Biochemist: Which surface does this nanobody cover? The target is a thiamine phosphate synthase/TenI domain-containing protein from Candidatus Pelagibacterales, possibly just one domain of it.

Target: MPKNIALIYRNYEKKPSKLLITKIRNYCKKREIKFYLANNYKMAVNLNLDGVYLPSFNKQIIFNIFSKRKNFLVLGSAHNIQEIITKQKQGCKLIFLAPIFKVNKKKHFLGINKFNQLSVNKKINFIALGGINNLNIKKINLLNCYGFAGISWIKKNGLRKLRPFLNCLNLQ

Starting nanobody: EVQLVESGGGLVQAGGSLRLFCAASGFTVSSEEMAWLRQAPGKRREWVALISRGGGTFYADSVKDRFTISRDNAKNTVSLQMNSLKPEDTAIYFCARLFFDLPDLWGQGTQVTVSS

Predicted structure:
């Protein structure tokens, strides 16, 4: 099994199936894969998942404390400084900034300067994501980042059956 | 080559309705996570609505219960139905394709102006 894999369930339905999420959790547990659920903080706590993922568009501040587990991690994604501030207020300790490099012909991407402008707060672990390949991997050394992630690497490693609602993270 | 083109903007009185359309070319909207964002004068671009590959939706609190995002796979379009419009909804509205919940492709935008 590949090391440093995380699975994030991001199918944004209002009421995700508890049965399905439990099946994914058990699969991840057997393989030592970290499992995060998007948005649904209560279900993530109640099913004892590794944490929750709060996407860039989620601005809700959770006022209730649902978990006191020291290993429960809140992940986030952000595209600009205002979203980073919101993610920090939401308790995110790890924030994906993406896409760092060009992913498609006409896409917007951050680039090194913008990534470094956004990643100044040392209390947050910033992860570079998107467009990372063999031609630009050494440019990661120019980023002020905690690590980097790739989706295409994760798709190779046996999660094809769950592909429509799965994204995996490879941290180094 | 991939493209997004928004249409349907215009001037409308407060309390009125408007439907925006986003036509995609070079890719299939049903295979992607798609969103509407908006930018009011002097303001930063903000999230309005999102539809996932699986059909799940998200709405900003300011538009919840008034706006509806949907897609038409046969026409390869995404639309935004906007009801009970307020002057605060005045903005340029952008359609976007998302990569990991972050925009990676934008349209040129369409102006919506809500008069009081």
């Amino acid at each position: 099994m590949p090391k440093n894999i995380a699975l994030i369930y991001r199918n944004y339905e209002k009421k995700p199936s508890k049965l399905l999420i439990t099946k994914i959790r058990n699969y991840c547990k057997k393989r030592e894969i970290k499992f995060y659920l998007a948005n649904n903080y209560k279900m993530a706590v109640n099913l004892n998942l590794d944490g929750v993922y709060l996407p860039s568009f989620n601005k809700q501040i959770i006022f209730n404390i649902f978990s006191k587990r020291k290993n429960f991690l809140v992940l986030g994604s952000a595209h600009n400084i205002q979203e980073i501030i919101t993610k920090q207020k939401q308790g995110c300790k790890l924030i994906f900034l993406a896409p760092i490099f060009k992913v498609n012909k006409k896409k917007h991407f951050l680039g090194i300067n913008k990534f470094n402008q956004l990643s100044v707060n040392k209390k947050i672990n910033f992860i570079a994501l998107g467009g990372i390949n063999n031609l630009n991997i050494k440019k990661i050394n120019l980023l002020n980042c905690y690590g980097f992630a790739g989706i295409s690497w994760i798709k190779k490693n046996g999660l094809r059956k769950l592909r429509p609602f799965l994204n995996c993270l490879n941290l180094q | 080559e991939v493209q997004l083109v928004e249409s349907g903007g215009g001037l409308v009185q407060a309390g009125g309705s408007l439907r925006l359309f986003c036509a995609a070319s070079g890719f299939t909207v049903s295979s992607e996570e798609m969103a509407w964002l908006r930018q009011a004068p002097g303001k930063r671009r903000e999230w309005v609505a999102l539809i996932s590959r699986g059909g799940g939706t998200f709405y900003a609190d300011s538009v919840k219960d008034r706006f509806t995002i949907s897609r038409d796979n046969a026409k390869n379009t995404v639309s935004l139905q906007m009801n009970s419009l307020k002057p605060e909804d005045t903005a340029i509205y952008f359609c976007a394709r998302l990569f990991f919940d972050l925009p990676d492709l934008w349209g040129q935008g369409t102006q919506v102006t809500v008069s009081s």

Structural biologist: Its CDR3 covers a patch of hydrophobic strand residues ringed by target loops bearing Arg10, Tyr12, His79 and several lysines. CDR2 and the framework meet target Phe57. All structures and outcomes here are computed, not measured. Numbering is sequential along each chain, with no antibody scheme, and each mutant builds on the incumbent, the best design so far.

Biochemist: True or false: D101H/L105W changes predicted binding very little.

Structural biologist: False; it deteriorates sharply. CDR3's Asp101 forms a salt bridge with target Arg10 and hydrogen bonds with target Tyr12 and Tyr53, while binder Leu105 only grazes target Lys106. The mutant has no reliable placement, but I suspect the lost negative charge.

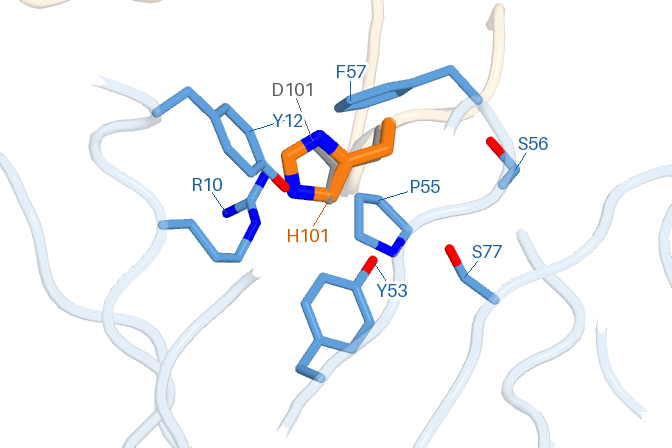
D101H overlaid on the incumbent's pose near target Arg10, Tyr12 and Tyr53, with the old side chain gray, the new orange and target residues blue. Only one of the repeated predictions is pictured each time, with dashes for its possible hydrogen bonds; the description keeps to bonds found in a majority of the models.

Biochemist: Does predicted binding get worse or better with G56S/P103L?

Structural biologist: Much worse. CDR2's Gly56 skims target Asn11, Tyr12 and Glu13, and CDR3's Pro103 skims target Pro99 and His108. Such light contacts don't explain why the pose turns uncertain; glycine and proline may set the loops' shapes.

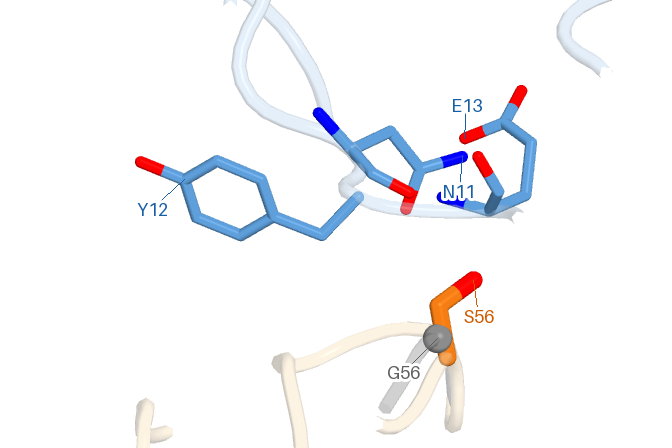
G56S overlaid on the incumbent's pose near target Asn11, Tyr12 and Glu13.

Biochemist: Is F58M/D101V likely to hurt the interaction?

Structural biologist: Yes, badly, and no convincing complex is predicted. CDR2 gives up Phe58's ring against target Phe57, and valine cannot replace the salt bridge or side-chain hydrogen bonds of binder Asp101.

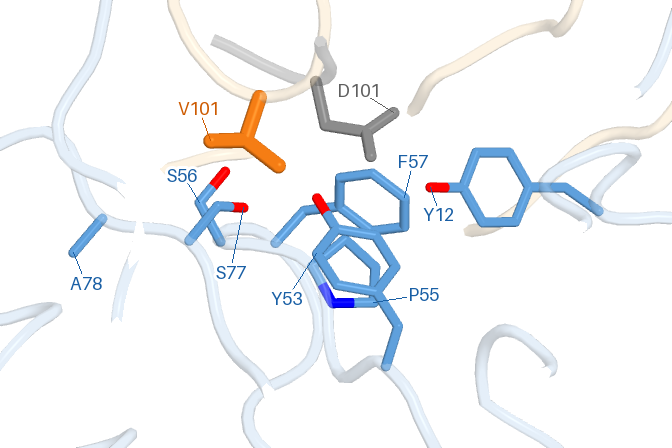
D101V overlaid on the incumbent's pose near target Tyr12, Tyr53 and Pro55.

Biochemist: Could G56L/L102A cost the binder some grip?

Structural biologist: Yes, the predicted grip loosens, with no dependable pose. CDR3's Leu102 rests against target Ser77, Ala78, His79 and Ala98, and alanine offers less surface with nothing in exchange. Leucine at binder position 56 could also be responsible.

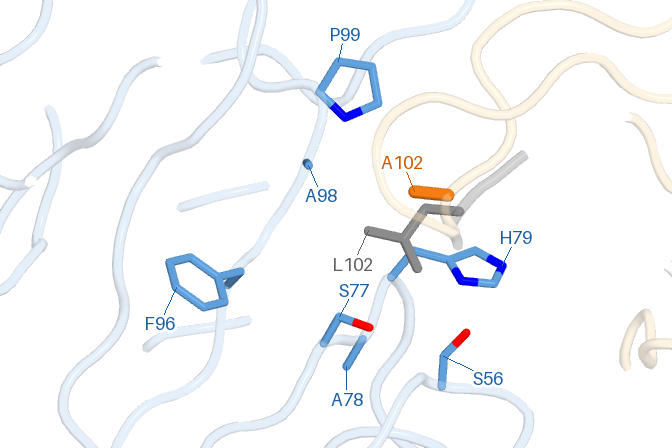
L102A near target Ser77, His79 and Ala98.

Biochemist: True or false: F99Y/D101Y/L105M leaves predicted binding about the same.

Structural biologist: False; it falls steeply, and the placement is unclear. CDR3's Phe99 lies on target Ala98, Leu129, Gly130 and Ile151, a nonpolar site that may not suit a hydroxyl. Methionine changes only a glancing contact, but the bridge to target Arg10 is again impossible.

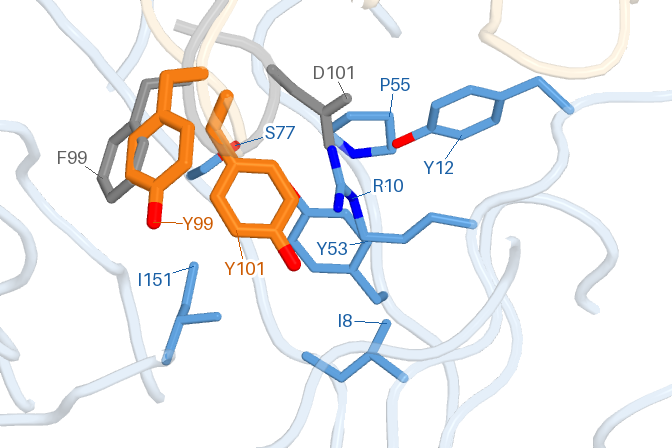
D101Y/F99Y overlaid on the incumbent's pose near target Arg10, Tyr53 and Ile151.

Biochemist: Is L50T/F100W/P103R expected to bind worse or better?

Structural biologist: Far worse, without a trustworthy pose. CDR3's Phe100 nestles among target Ile8, Arg10, Tyr53, Phe96 and Leu129, where tryptophan needs more room. The binder also shortens Leu50, which touches target Phe57, and trades a rigid proline for a positive charge. I can't separate these effects.

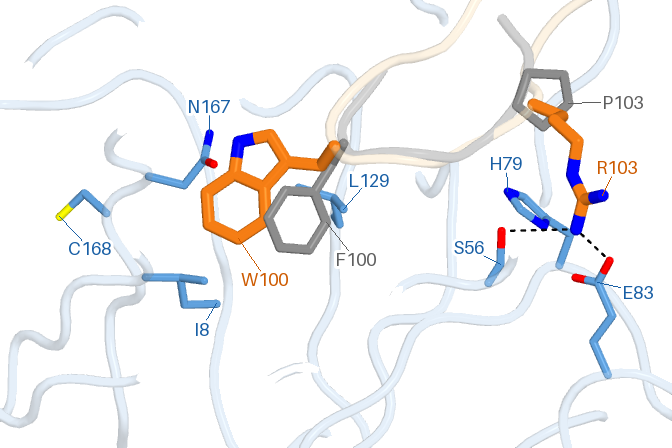
F100W/P103R near target Ile8, His79, Glu83 and Leu129.

Biochemist: Would F100P/D104E harm the interaction?

Structural biologist: Yes, severely, and the prediction settles on no clear pose. CDR3's Asp104 bonds to target His108 backbone to backbone, which glutamate could do too. Proline seems the likelier cause, removing an aromatic ring and constraining the loop.

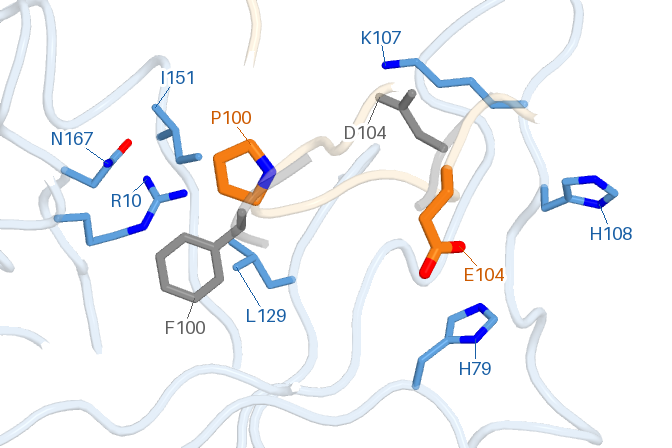
F100P/D104E overlaid on the incumbent's pose near target Arg10, His108 and Leu129.

Biochemist: Could F99W/L102S loosen the hold?

Structural biologist: No, the predicted hold tightens, making this the new incumbent. Binder Trp99 keeps phenylalanine's contacts and also reaches target Pro99 and Val103. Binder Ser102 sheds some of leucine's packing but hydrogen bonds to target His79 and the backbone of Ala98. A broader ring and a well-placed hydroxyl may both contribute.

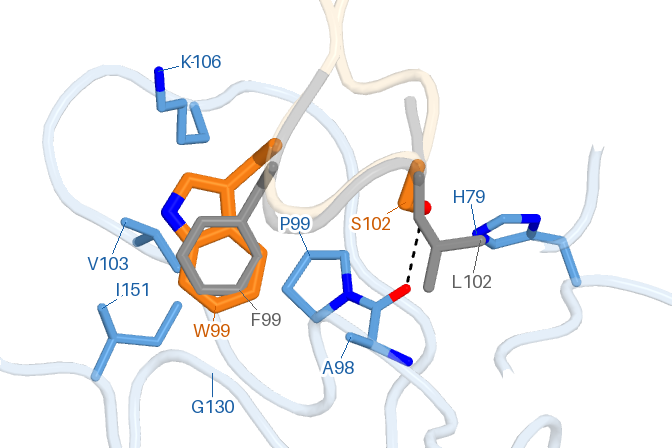
F99W/L102S near target His79, Ala98, Val103 and Ile151.

Biochemist: True or false: G54L/F58I/D104Y makes little predicted difference.

Structural biologist: False; modelled binding improves, and all three substitutions carry forward. In CDR2, Gly54 only brushed target Asn11, whereas leucine packs against it, Pro164 and Phe165. Binder Ile58 retains the contact with target Phe57. Binder Tyr104 exchanges the backbone bond to target His108 for packing along target Val103, Asn104 and Lys106, plus a hydrogen bond to that asparagine. The added contact surface plausibly helps.

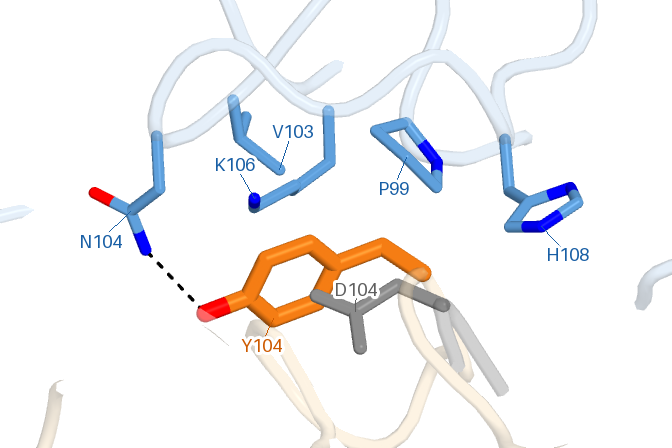
D104Y near target Val103, Asn104, Lys106 and His108.

Biochemist: Does G56S/D101S/L105E weaken or strengthen predicted binding?

Structural biologist: It weakens it greatly, leaving the pose unresolved. Binder Leu105 now leans on target Lys106, which glutamate might complement. But serine cannot supply Asp101's charge to target Arg10, and the binder loses Gly56 as well.

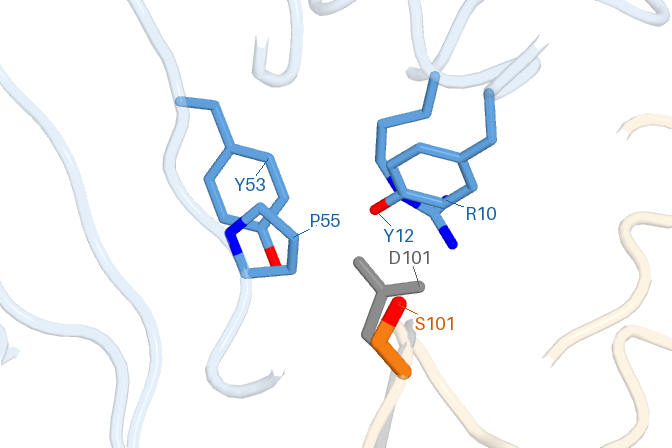
D101S overlaid on the incumbent's pose near target Arg10, Tyr12 and Tyr53.

Biochemist: Is S52A/R53P likely to damage the interaction?

Structural biologist: No, it should actually help, and this becomes the incumbent. CDR2 loses Ser52's hydrogen bond to the backbone of target Asn11 and Arg53's contact with target Trp153. Instead, alanine sits against target Tyr12 and Glu13, with proline just touching the latter. Binder Leu54 leaves target Pro164 and Phe165, and its backbone bonds to Glu13. I infer that CDR2 settles more snugly along this target loop.

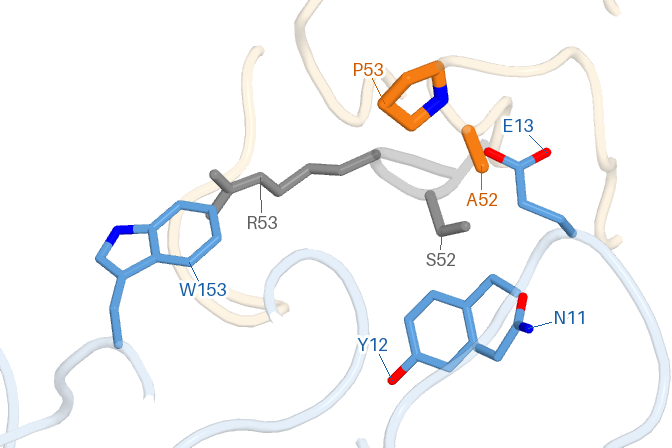
S52A/R53P near target Asn11, Tyr12, Glu13 and Trp153.

Biochemist: Could P53Y/G56D cost some grip?

Structural biologist: Yes, a great deal of predicted grip, and no firm pose emerges. Binder Pro53 hardly touches the target but may shape the turn. Binder Gly56 now makes a backbone hydrogen bond to target Glu13, so aspartate could both distort the turn and repel that acid.

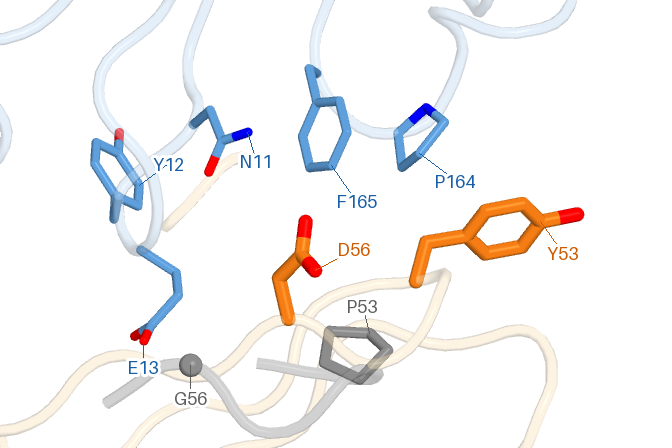
G56D/P53Y near target Asn11, Tyr12 and Glu13.

Biochemist: True or false: W99Y/F100W hardly alters predicted binding.

Structural biologist: False; it declines. Binder Trp100 keeps phenylalanine's contacts, adding target Ile8 and a hydrogen bond to target Tyr53. However, binder Tyr99 loses tryptophan's contacts with target Val103 and Ile151 while picking up target Ala98 and Pro99, and binder Ser102 loses its bond to target His79. Those losses apparently outweigh the gains.

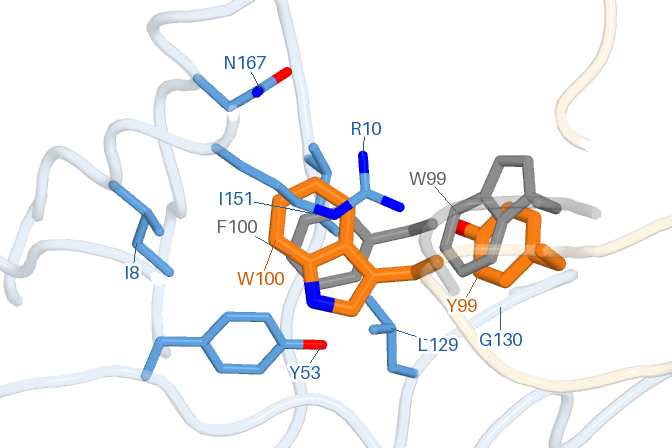
F100W/W99Y near target Ile8, Tyr53, Leu129 and Ile151.

Biochemist: Is predicted binding worse or better with G55L/F100M?

Structural biologist: Very much worse, with no secure placement. CDR2's Gly55 bonds through its backbone to target Glu13, and leucine may not fit that turn. Flexible methionine may also fill the pocket by target Tyr53, Leu129 and Ile151 less well than a flat ring.

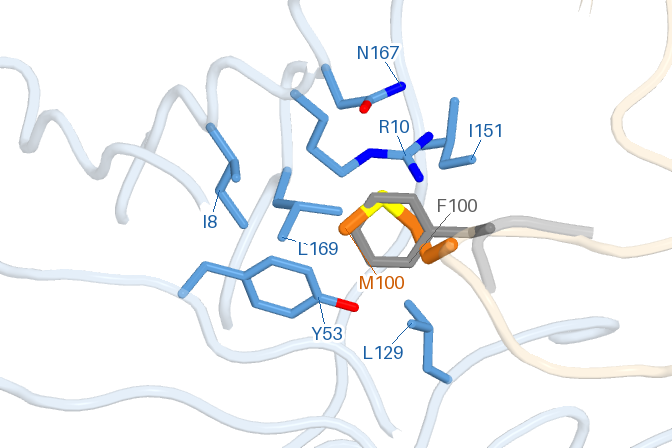
F100M near target Arg10, Tyr53, Leu129 and Ile151.

Biochemist: Would F100Y/Y104M hurt?

Structural biologist: Yes, the expected loss is large and the pose doubtful. Tyrosine brings a hydroxyl into binder Phe100's largely hydrophobic pocket. Methionine removes binder Tyr104's ring from target Val103 and Lys106, along with its hydrogen bond to target Asn104. Either could matter.

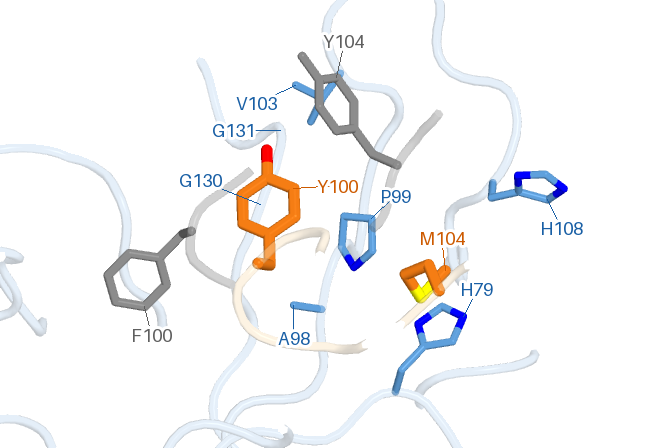
F100Y/Y104M near target Ala98, Pro99, Val103 and His108.

Biochemist: Could E32Y/R97T slacken the grip?

Structural biologist: No, the predicted grip tightens, and both substitutions stay. CDR1's Glu32 had no stable contact, and CDR3's Arg97 only grazed target Asn104 and Lys106. Both replacements merely brush that lysine, while binder Tyr104 gains target Pro99 and loses its bond to Asn104. These contacts explain little, though removing arginine beside the target's lysines may ease repulsion.

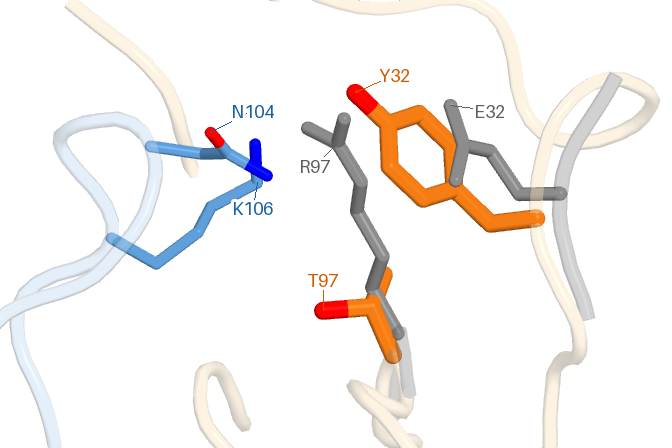
R97T/E32Y near target Asn104 and Lys106.

Biochemist: Which design is best overall?

Structural biologist: That last mutant, which carries E32Y/S52A/R53P/G54L/F58I/R97T/F99W/L102S/D104Y. It is predicted to bind far better than the start, with a confidently modelled interface.

Final nanobody: EVQLVESGGGLVQAGGSLRLFCAASGFTVSSYEMAWLRQAPGKRREWVALIAPLGGTIYADSVKDRFTISRDNAKNTVSLQMNSLKPEDTAIYFCATLWFDSPYLWGQGTQVTVSS

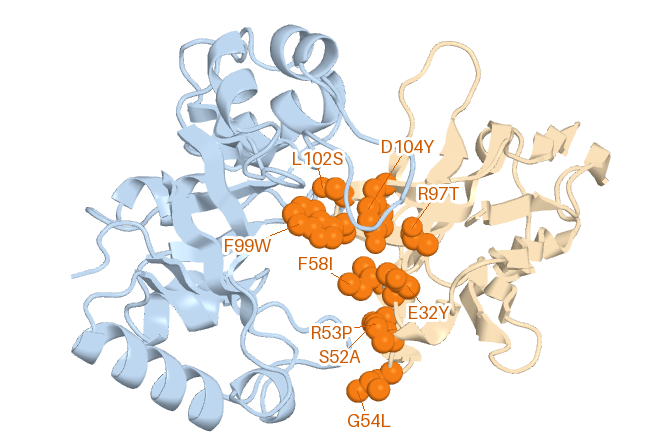
The final complex, with the target pale blue, the binder pale orange and side chains that differ from the start as orange spheres.

Biochemist: So what does this target want from a binder?

Structural biologist: The predictions favor a CDR3 with two aromatic anchors: Trp99 over target Val103, Leu129 and Ile151, and Phe100 beside target Tyr53. Next come acidic Asp101 for target Arg10, small polar Ser102 for target His79, and aromatic Tyr104 along target Val103 and Lys106. Binder Glu33 also pairs with Arg10, while binder Trp47, Leu50 and Ile58 give target Phe57 hydrophobic company. In CDR2, the predictions favor small Ala52 and a glycine-rich turn whose backbone meets target Glu13.

They argue against replacing the binder's Asp101, Phe100 or Gly56, since every mutant doing so fares worse, and more tentatively against disturbing its Gly55 or Pro103, or placing arginine near the target's lysines. Because substitutions always come in groups, each single-position preference remains an inference.